Target, 7-cyano-7-deazaguanine synthase from Planctomycetota: MHGTKLNQNDSSVAVLLSGGLDSSLMLAKLVEDGRCVAPLYVRSGLFWEQAELAAVRRILAWFADRVRPLAILELPVRDIYGDHWSLTGEQIPDADSPDEAVFLPGRNLLLLVKAGLWCRQQGVPFLALGILDTNPFADASEEFLRTVETALNLYGDPPLQIIRPLQGVSKTEWMKWGQRWPLHETFSCIAPMDGLHCGGCNKCAERRRAFREAGIPDLTRYASDLDGKSVSPA

Starting nanobody (numbered sequentially along the chain): QLQLVESGGGLVQAGGSMRLSCAASGTSSINTMGWHRQAPGKQRELVAKITIDVPNYDDSVKGRFTISRDNTKNTVYLQMNSLKVEDTAVYYCAARDYLLGRGLYWGQGTQVTVSS

Structure prediction before any mutation:
């Protein structure tokens, strides 16, 4: 920098963090590309929220002062989800369940509207979402993202762009690139036990497969692997 | 706007070698760069790409072509060895820039002609 301090909001990228592999790798890529990153976490009262937010803080520590302070947004959803398993922790989809069982109703819409409005109020022109090409859900499609983007921009300039930095690259490729960071510090579990991955839920199974397919040792601590110790849910 | 500029094409005898270059201007937001080719009357097809640090090749060129990337110059190279007449095509550089939409950007193309 030739002694001129740039307005960070003019080129800032807001990053929706979930503490998982995808959002963490996206964060790492944006920081390594020299972006001014504004990390966001949306609290919705999900059963795994405490473990997830703890992981977000661990992952942000990988970059020290190279990211803006974490902004926490509140979006309670009990009045629309009711007693959904994602809030109660009851009947959590297990390792044998189909991936559709972990679908959270309207989750990406809720996140993008809340974070997108935050971006517009803060003058942040980009909002990044950690979606891989293989994501099958309707609320991750290009058509969906463009529709939400259009709605957010109806209030005029400057426009907000929703971006997908992980697009065009496989999860295996991202993980091999990202193994320079301690990937075991990320968090994927939907049924945590004392802050650990449970080892038996749908997302733990997905996580084990991801490490195996990438050929990377899975250093994750799973409650199901602990020698003789009892752990409590959440 | 992302601009991709190819160079290095031309005429070469079968069995020869050629190196293509493609420079991307004005960005550090590119995850994937690669090369596609289009022979007359045929559809554009992937030749090689490099995603982050990992090269991938079409089977027809594996072992003969090498893709590499210089991230400090935002430049991708395609070293083409043991060229065959069927490698004759217009070669297009392609890149994905995550700040400039969600699609591929293309260069103008460079002709590679392999004579027998």
């Amino acid at each position: 920098m030739h002694g001129t301090k740039l307005n960070q909001n003019d080129s800032s990228v807001a990053v929706l963090l979930s503490g998982g592999l995808d959002s963490s790798l996206m964060l790492a890529k944006l920081v390594e590309d020299g972006r001014c990153v504004a990390p966001l976490y949306v609290r919705s009262g999900l059963f795994w929220e405490q473990a997830e937010l703890a992981a977000v803080r661990r992952i942000l520590a990988w970059f020290a002062d190279r990211v803006r302070p974490l902004a926490i947004l509140e979006l309670p959803v009990r009045d629309i989800y009711g007693d959904h398993w994602s809030l109660t922790g009851e009947q959590i989809p297990d390792a044998d369940s189909p991936d559709e069982a972990v679908f959270l109703p309207g989750r990406n819409l809720l996140l993008l509207v809340k974070a997108g409005l935050w971006c517009r109020q803060q003058g942040v022109p980009f909002l990044a979402l950690g979606i891989l090409d293989t994501n099958p859900f309707a609320d991750a499609s290009e058509e969906f993202l463009r529709t939400v983007e259009t709605a957010l921009n109806l209030y005029g300039d400057p426009p907000l762009q929703i971006i997908r930095p992980l697009q065009g690259v496989s999860k295996t490729e991202w993980m091999k690139w990202g193994q320079r960071w301690p990937l075991h510090e990320t968090f994927s579990c939907i049924a945590p036990m004392d802050g650990l991955h449970c080892g038996g839920c749908n997302k733990c199974a997905e996580r084990r497969r991801a490490f195996r397919e990438a050929g990377i040792p899975d250093l994750t601590r799973y409650a199901s692997d602990l020698d003789g110790k009892s752990v409590s849910p959440a | 706007q992302l601009q991709l500029v190819e160079s290095g094409g031309g005429l070469v005898q079968a069995g020869g070698s050629m190196r293509l270059s493609c420079a991307a201007s004005g960005t550090s937001s590119i995850n994937t760069m690669g090369w596609h080719r289009q022979a007359p009357g045929k559809q554009r097809e992937l030749v090689a790409k490099i995603t982050i640090d990992v090269p991938n090749y079409d089977d027809s060129v594996k072992g003969r072509f090498t893709i590499s990337r210089d991230n400090t110059k935002n430049t991708v190279y395609l070293q083409m060895n043991s060229l065959k007449v069927e490698d004759t095509a217009v070669y297009y550089c392609a890149a994905r820039d995550y700040l400039l939409g969600r699609g591929l950007y293309w260069g103008q193309g460079t002709q590679v002609t392999v004579s027998s």

All structures here are computer models, and all effects on binding are predicted from them rather than measured.

The first mutant combines Ile52→Leu in CDR2 with Arg96→Lys in CDR3 and is predicted to bind more tightly than the starting nanobody. Ile52 rests against the target's helical Trp174 and Trp177; leucine keeps these contacts and also reaches target Lys29 and Val169. Branching farther from the backbone may let it fill this largely hydrophobic patch better. Lys96 gives up the arginine's packing against target Gln167 and Gly168, and binder Thr51 and Asn56 lose their hydrogen bonds to target Glu173. Neither swap can be credited alone, and both enter the baseline, the best design so far.

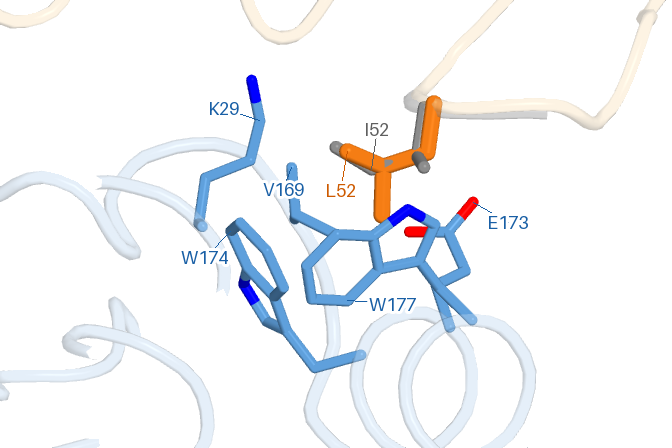
Ile52→Leu with target Lys29, Val169, Glu173, Trp174 and Trp177; close-ups show the old side chain in gray, the new one in orange and target residues in blue. Each close-up shows one of several predicted models, with close polar atoms joined by dashes; the discussion ignores those that don't recur across predictions.

Ser28→Asp in CDR1 together with Tyr98→Phe in CDR3 is computed to be unfavorable. Binder residue 28 only grazes the target in either form. Tyr98 lies against target Leu30 and Pro165 and hydrogen-bonds to target Asp33. Phenylalanine, lacking the hydroxyl, loses Leu30 and Asp33 and settles along the target's Ile163 to Gln167 stretch, while binder Leu99 leaves target Phe126. The hydroxyl may help position the ring, although the paired swap leaves this uncertain. The baseline is unchanged.

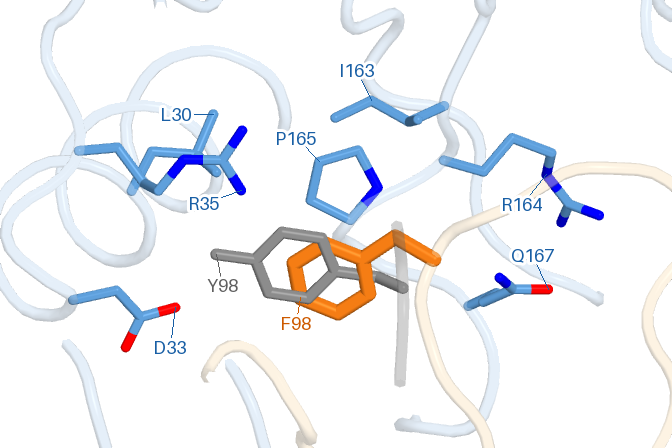
Tyr98→Phe with target Leu30, Asp33, Ile163, Arg164, Pro165 and Gln167.

With Asp53→Val alone, the nanobody is predicted to bind more weakly. This CDR2 aspartate forms a salt bridge with Arg180 on a target helix, whereas valine leans on target Trp177. New contacts from binder Ile30 to target Lys29 and from binder Val54 to target Glu173 apparently fail to make up for the lost charge pair, so Asp53 stays.

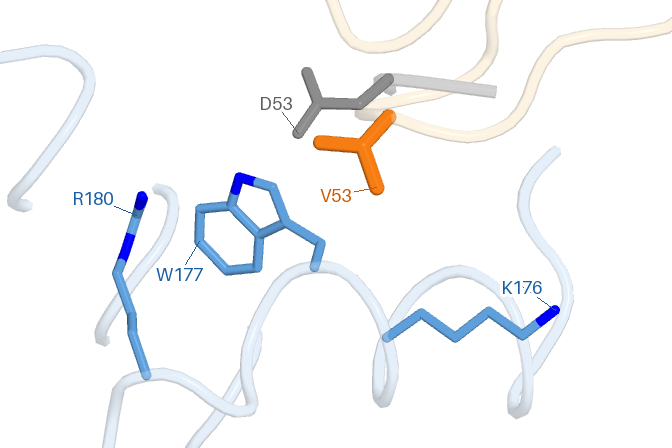
Asp53→Val beside target Lys176, Trp177 and Arg180.

Pairing Asp53→Val with Val54→Ile is predicted to be harmful. The salt bridge to target Arg180 disappears again, and here Val53 finds no lasting partner. Ile54 reaches target Glu173, which the baseline's shorter Val54 does not consistently touch, but the extra packing seems a poor substitute for the ionic interaction. Neither swap is kept.

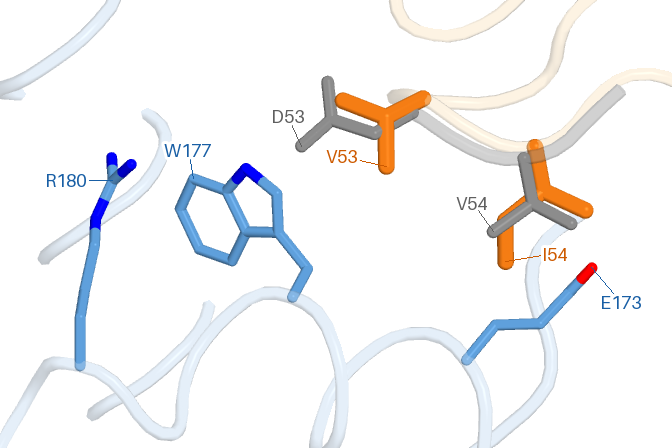
Asp53→Val and Val54→Ile with target Glu173, Trp177 and Arg180.

The CDR2 swap Thr51→Ala is computed to be favorable. Threonine sits against target Val169, while alanine touches both Val169 and Glu173. Binder Val54 now also meets target Glu173, and binder Asn56 recovers its hydrogen bond to it, although binder Asn31 loses contact with target Val169. The smaller side chain plausibly lets the loop settle closer to the target helix. Ala51 joins the baseline.

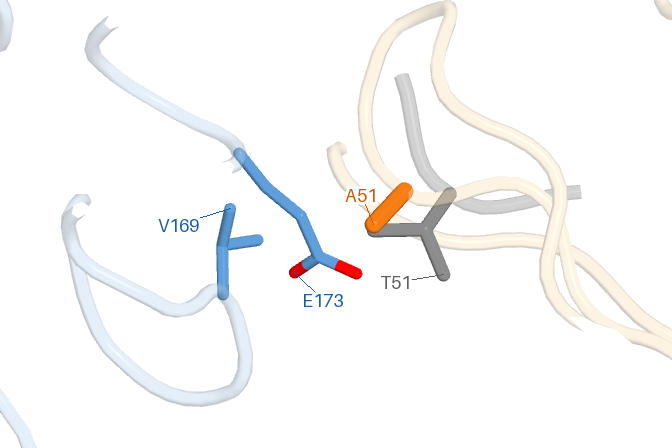
Thr51→Ala next to target Val169 and Glu173.

Gly101→Ser in CDR3 is predicted to be harmless, with no clear gain. Neither residue makes a persistent contact with the target in this background, which may be why a small polar side chain matters so little. The baseline retains glycine.

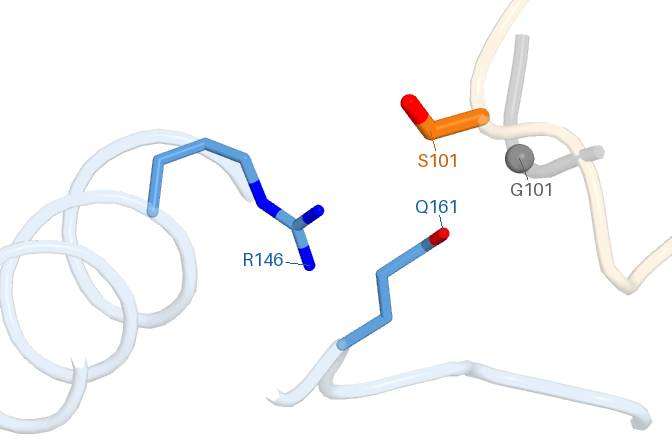
Gly101→Ser with target Arg146 and Gln161.

A mutant carrying Thr32→Val in CDR1 and Arg102→Pro in CDR3 is predicted to bind more tightly. Binder residue 32 only skims target Gly168 and Val169 before and after. Arg102 forms salt bridges in the starting model but has no stable contact in the current baseline, and proline in its place rests against the target's helical Glu142. Proline also restricts the backbone and might steady CDR3, though the contributions of the two swaps cannot be separated. Both are carried forward.

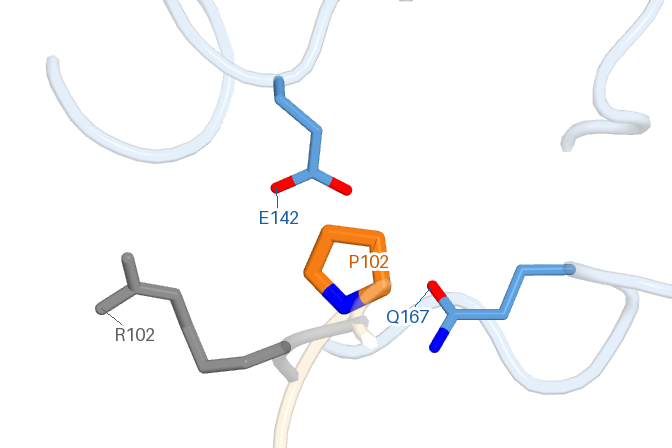
Arg102→Pro with target Glu142 and Gln167, the old binder superimposed on the new pose.

Together, Thr27→Gln in CDR1 and Leu52→Met are computed to be roughly neutral. Binder residue 27 has no regular partner in either form. Methionine covers the same target residues as leucine, namely Lys29, Val169, Trp174 and Trp177, suggesting that the patch accepts another flexible hydrophobic side chain of similar size. Hydrogen bonds appear from binder Asn31 and Asp97 to target Gln167 without a net predicted benefit, and the baseline stands.

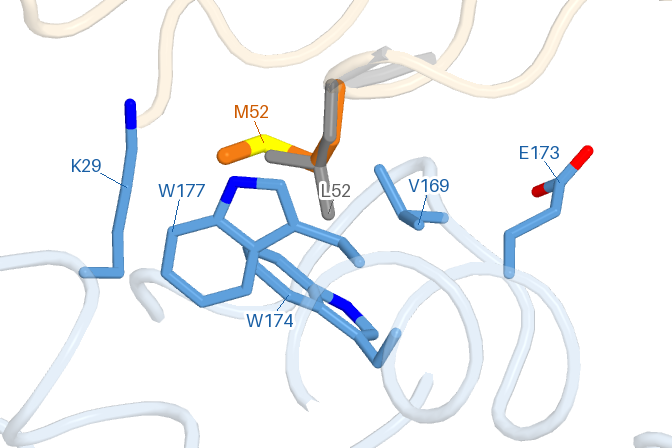
Leu52→Met among target Lys29, Val169, Glu173, Trp174 and Trp177.

Val54→Gly with Lys96→Asn is predicted to be very harmful. Glycine removes the packing against target Glu173, and Asn96 trades the lysine's contact with target Gly168, present in this baseline, for a hydrogen bond to target Gln167. Losses spread through CDR2: Ala51 leaves target Val169, Asp53 loses its salt bridge to target Arg180, and Asn56 no longer bonds to target Glu173. A loop loosened by glycine could account for this, but an effect of Asn96 cannot be excluded. Both swaps are dropped.

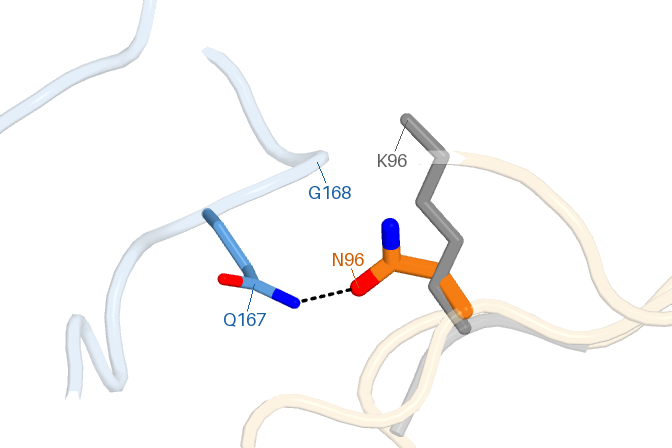
Lys96→Asn beside target Gln167 and Gly168.

The mutant with Leu52→Tyr and Asp53→Ala is predicted to bind far more weakly. Tyrosine still meets target Trp174 and Trp177 and hydrogen-bonds to target Lys29, but it loses target Val169. Alanine cannot pair with target Arg180. The backbone at both positions now bonds to target Glu173, while binder Asn56 lets go of it. The bulky ring may shift the loop and compound the missing salt bridge. The baseline keeps Leu52 and Asp53.

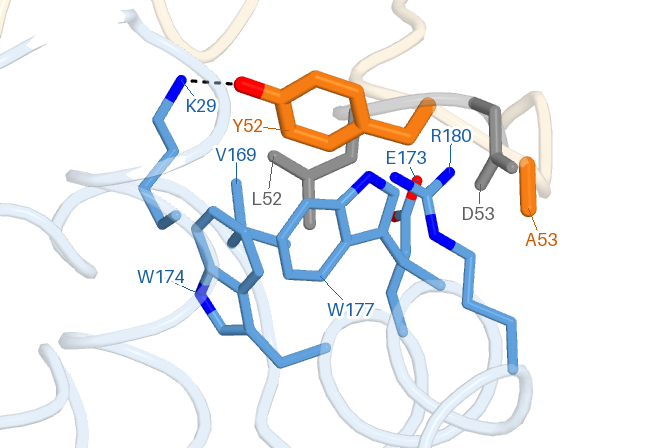
Leu52→Tyr and Asp53→Ala with target Lys29, Val169, Glu173, Trp174, Trp177 and Arg180.

Asn56→Ser leaves predicted binding about the same. The asparagine hydrogen-bonds to target Glu173, which the shorter serine scarcely reaches. That bond therefore seems to contribute little, perhaps because water can satisfy the same polar groups. Asn56 remains in the baseline.

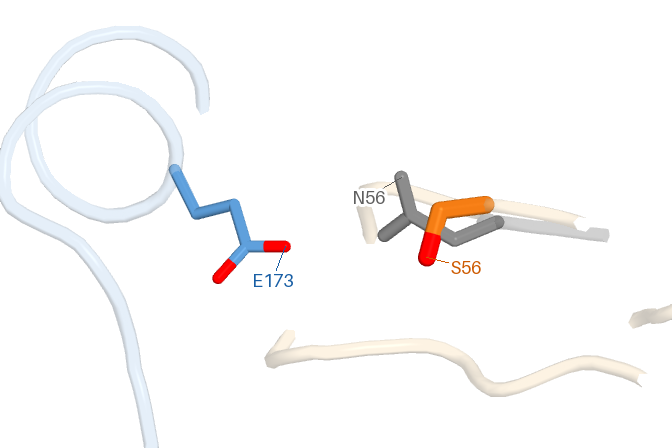
Asn56→Ser beside target Glu173.

On its own, Tyr98→Leu is computed to be strongly unfavorable. In this baseline the tyrosine nestles among target Leu30, Asp33, Ile163 and Pro165 and hydrogen-bonds to target Asp33 and Arg35. Leucine retains only Pro165, and neighboring binder Leu99 loses target Ile163. New hydrogen bonds from binder Ser29 and Asn31 do not compensate. Hydrophobicity alone thus appears insufficient at a site that suits a long, flat ring with a polar tip, and Tyr98 is retained.

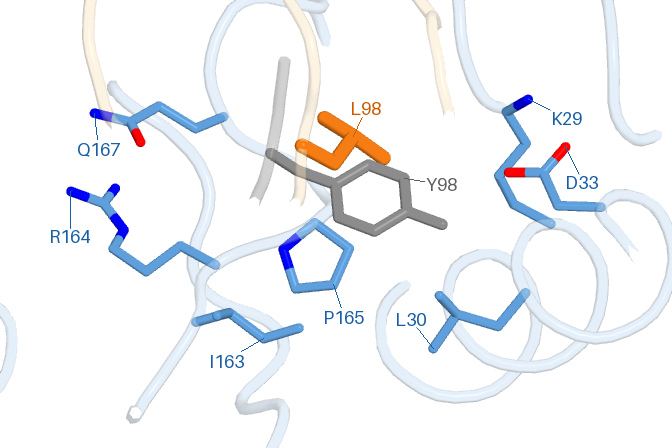
Tyr98→Leu with target residues including Leu30, Asp33, Ile163 and Pro165.

Asp53→Val, now made in the baseline containing Val32, Ala51 and Pro102, is predicted to be harmful. Here the aspartate both touches target Trp177 and pairs with target Arg180. Valine preserves the tryptophan contact but not the salt bridge, pointing to charge as the likely reason aspartate is preferred. Binder Tyr98 also loses its packing against target Asp33. The swap is not adopted.

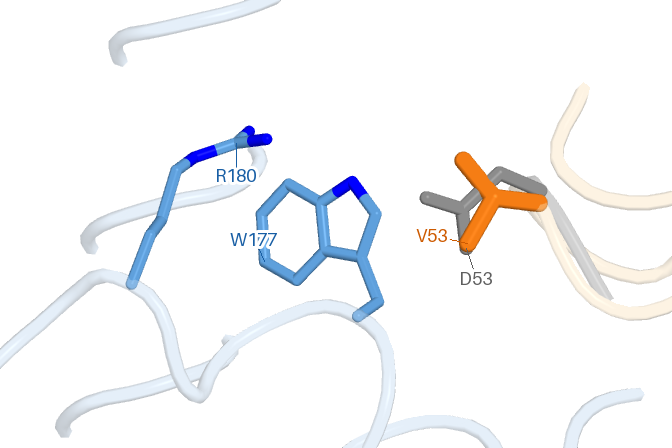
Asp53→Val with target Trp177 and Arg180.

Combining Ala51→Lys with Asp53→Ala gives a mutant predicted to bind more weakly. Lys51 forms a salt bridge with target Glu173 but gives up target Val169, and binder Val54 and Asn56 lose their own contacts with that glutamate. Ala53 holds neither Trp177 nor Arg180 of the target. The new charge pair apparently does not offset these losses, although the effect of lysine alone is unknown. The baseline does not change.

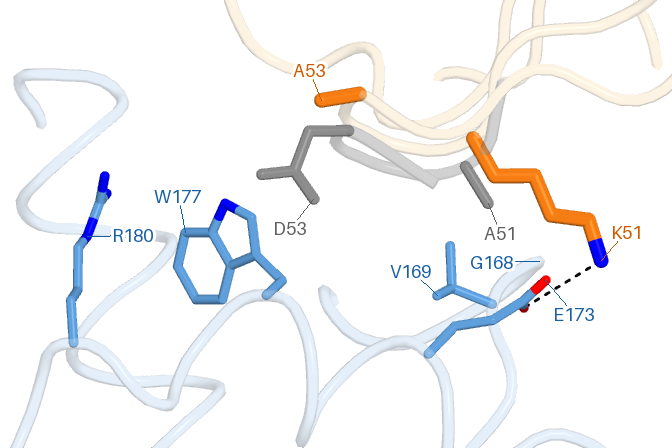
Ala51→Lys and Asp53→Ala with target Gly168, Val169, Glu173, Trp177 and Arg180.

Tyr98→Glu plus Gly101→Ser is computed to be highly unfavorable. Glutamate loses the tyrosine's packing and hydrogen bonds and merely brushes target Gln167 and Gly168; its charge is probably ill suited to a site lined by nonpolar residues and target Asp33. Ser101 lacks the backbone hydrogen bond that Gly101 now makes to target Gln167, and binder Leu99 and Pro102 come away from target Phe126 and Glu142, respectively. The earlier single swaps suggest position 98 as the main cause, though serine was tolerated in a different background. Neither swap is carried forward.

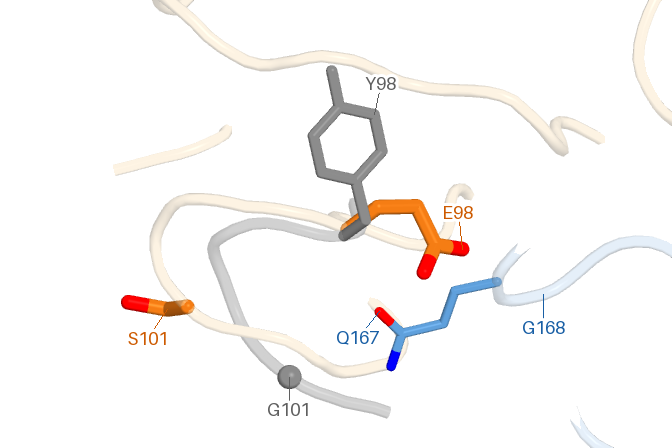
Tyr98→Glu and Gly101→Ser with target Gln167 and Gly168, the old binder superimposed on the new pose.

With Thr27→Tyr and Leu52→Arg, the nanobody is predicted to bind much more weakly. In the baseline, Thr27 makes no lasting contact, while Leu52 sits among target Lys29, Val169, Trp174 and Trp177. The mutant cannot be placed reliably on the target, so there are no new contacts to explain the result. A positive charge in a hydrophobic patch beside target Lys29 is a plausible cause, but the swaps are not tested separately. Both are discarded.

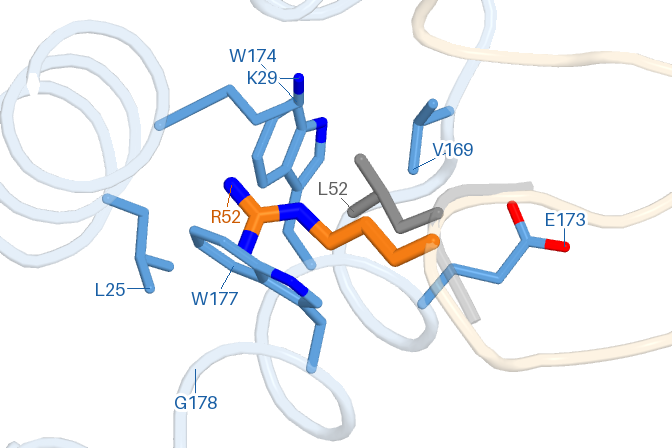
Leu52→Arg with target residues including Lys29, Val169, Trp174 and Trp177, the mutant superimposed on the earlier design's pose.

The best design overall carries Thr32→Val, Thr51→Ala, Ile52→Leu, Arg96→Lys and Arg102→Pro. Its interface is modeled with confidence, and it is predicted to bind far more tightly than the starting nanobody.

Final sequence: QLQLVESGGGLVQAGGSMRLSCAASGTSSINVMGWHRQAPGKQRELVAKIALDVPNYDDSVKGRFTISRDNTKNTVYLQMNSLKVEDTAVYYCAAKDYLLGPGLYWGQGTQVTVSS

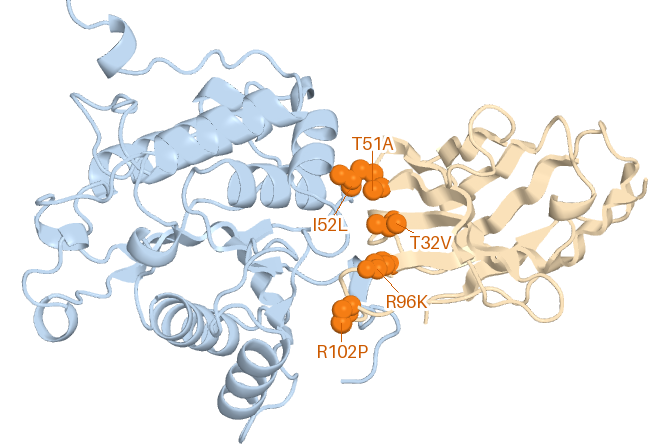
The whole final complex, with the target in pale blue, the binder in pale orange and side chains that differ from the start as orange spheres.

The predictions favor a binder that holds this target through both CDR2 and CDR3. In CDR2, they favor a small residue such as alanine at 51, against target Val169 and Glu173; a medium-sized hydrophobic residue, leucine or methionine, at 52, against target Trp174 and Trp177; and aspartate at 53, paired with target Arg180. In CDR3, they favor tyrosine at 98, whose ring spans target Leu30, Ile163 and Pro165 and whose hydroxyl suits target Asp33 and Arg35. Binder Leu99 and Pro102 extend this surface to target Phe126 and Glu142, though neither is tested alone. Binder positions 27 and 56 appear more tolerant, accepting glutamine and serine, respectively.

The predictions argue most directly against removing the acid at binder position 53 or replacing the tyrosine at 98. On the evidence of paired swaps, they also disfavor tyrosine or arginine at 52, and glycine at 54 together with asparagine at 96. In these models, contacts gained elsewhere do not make up for losing the salt bridge to target Arg180 or the tyrosine's hold beside target Asp33.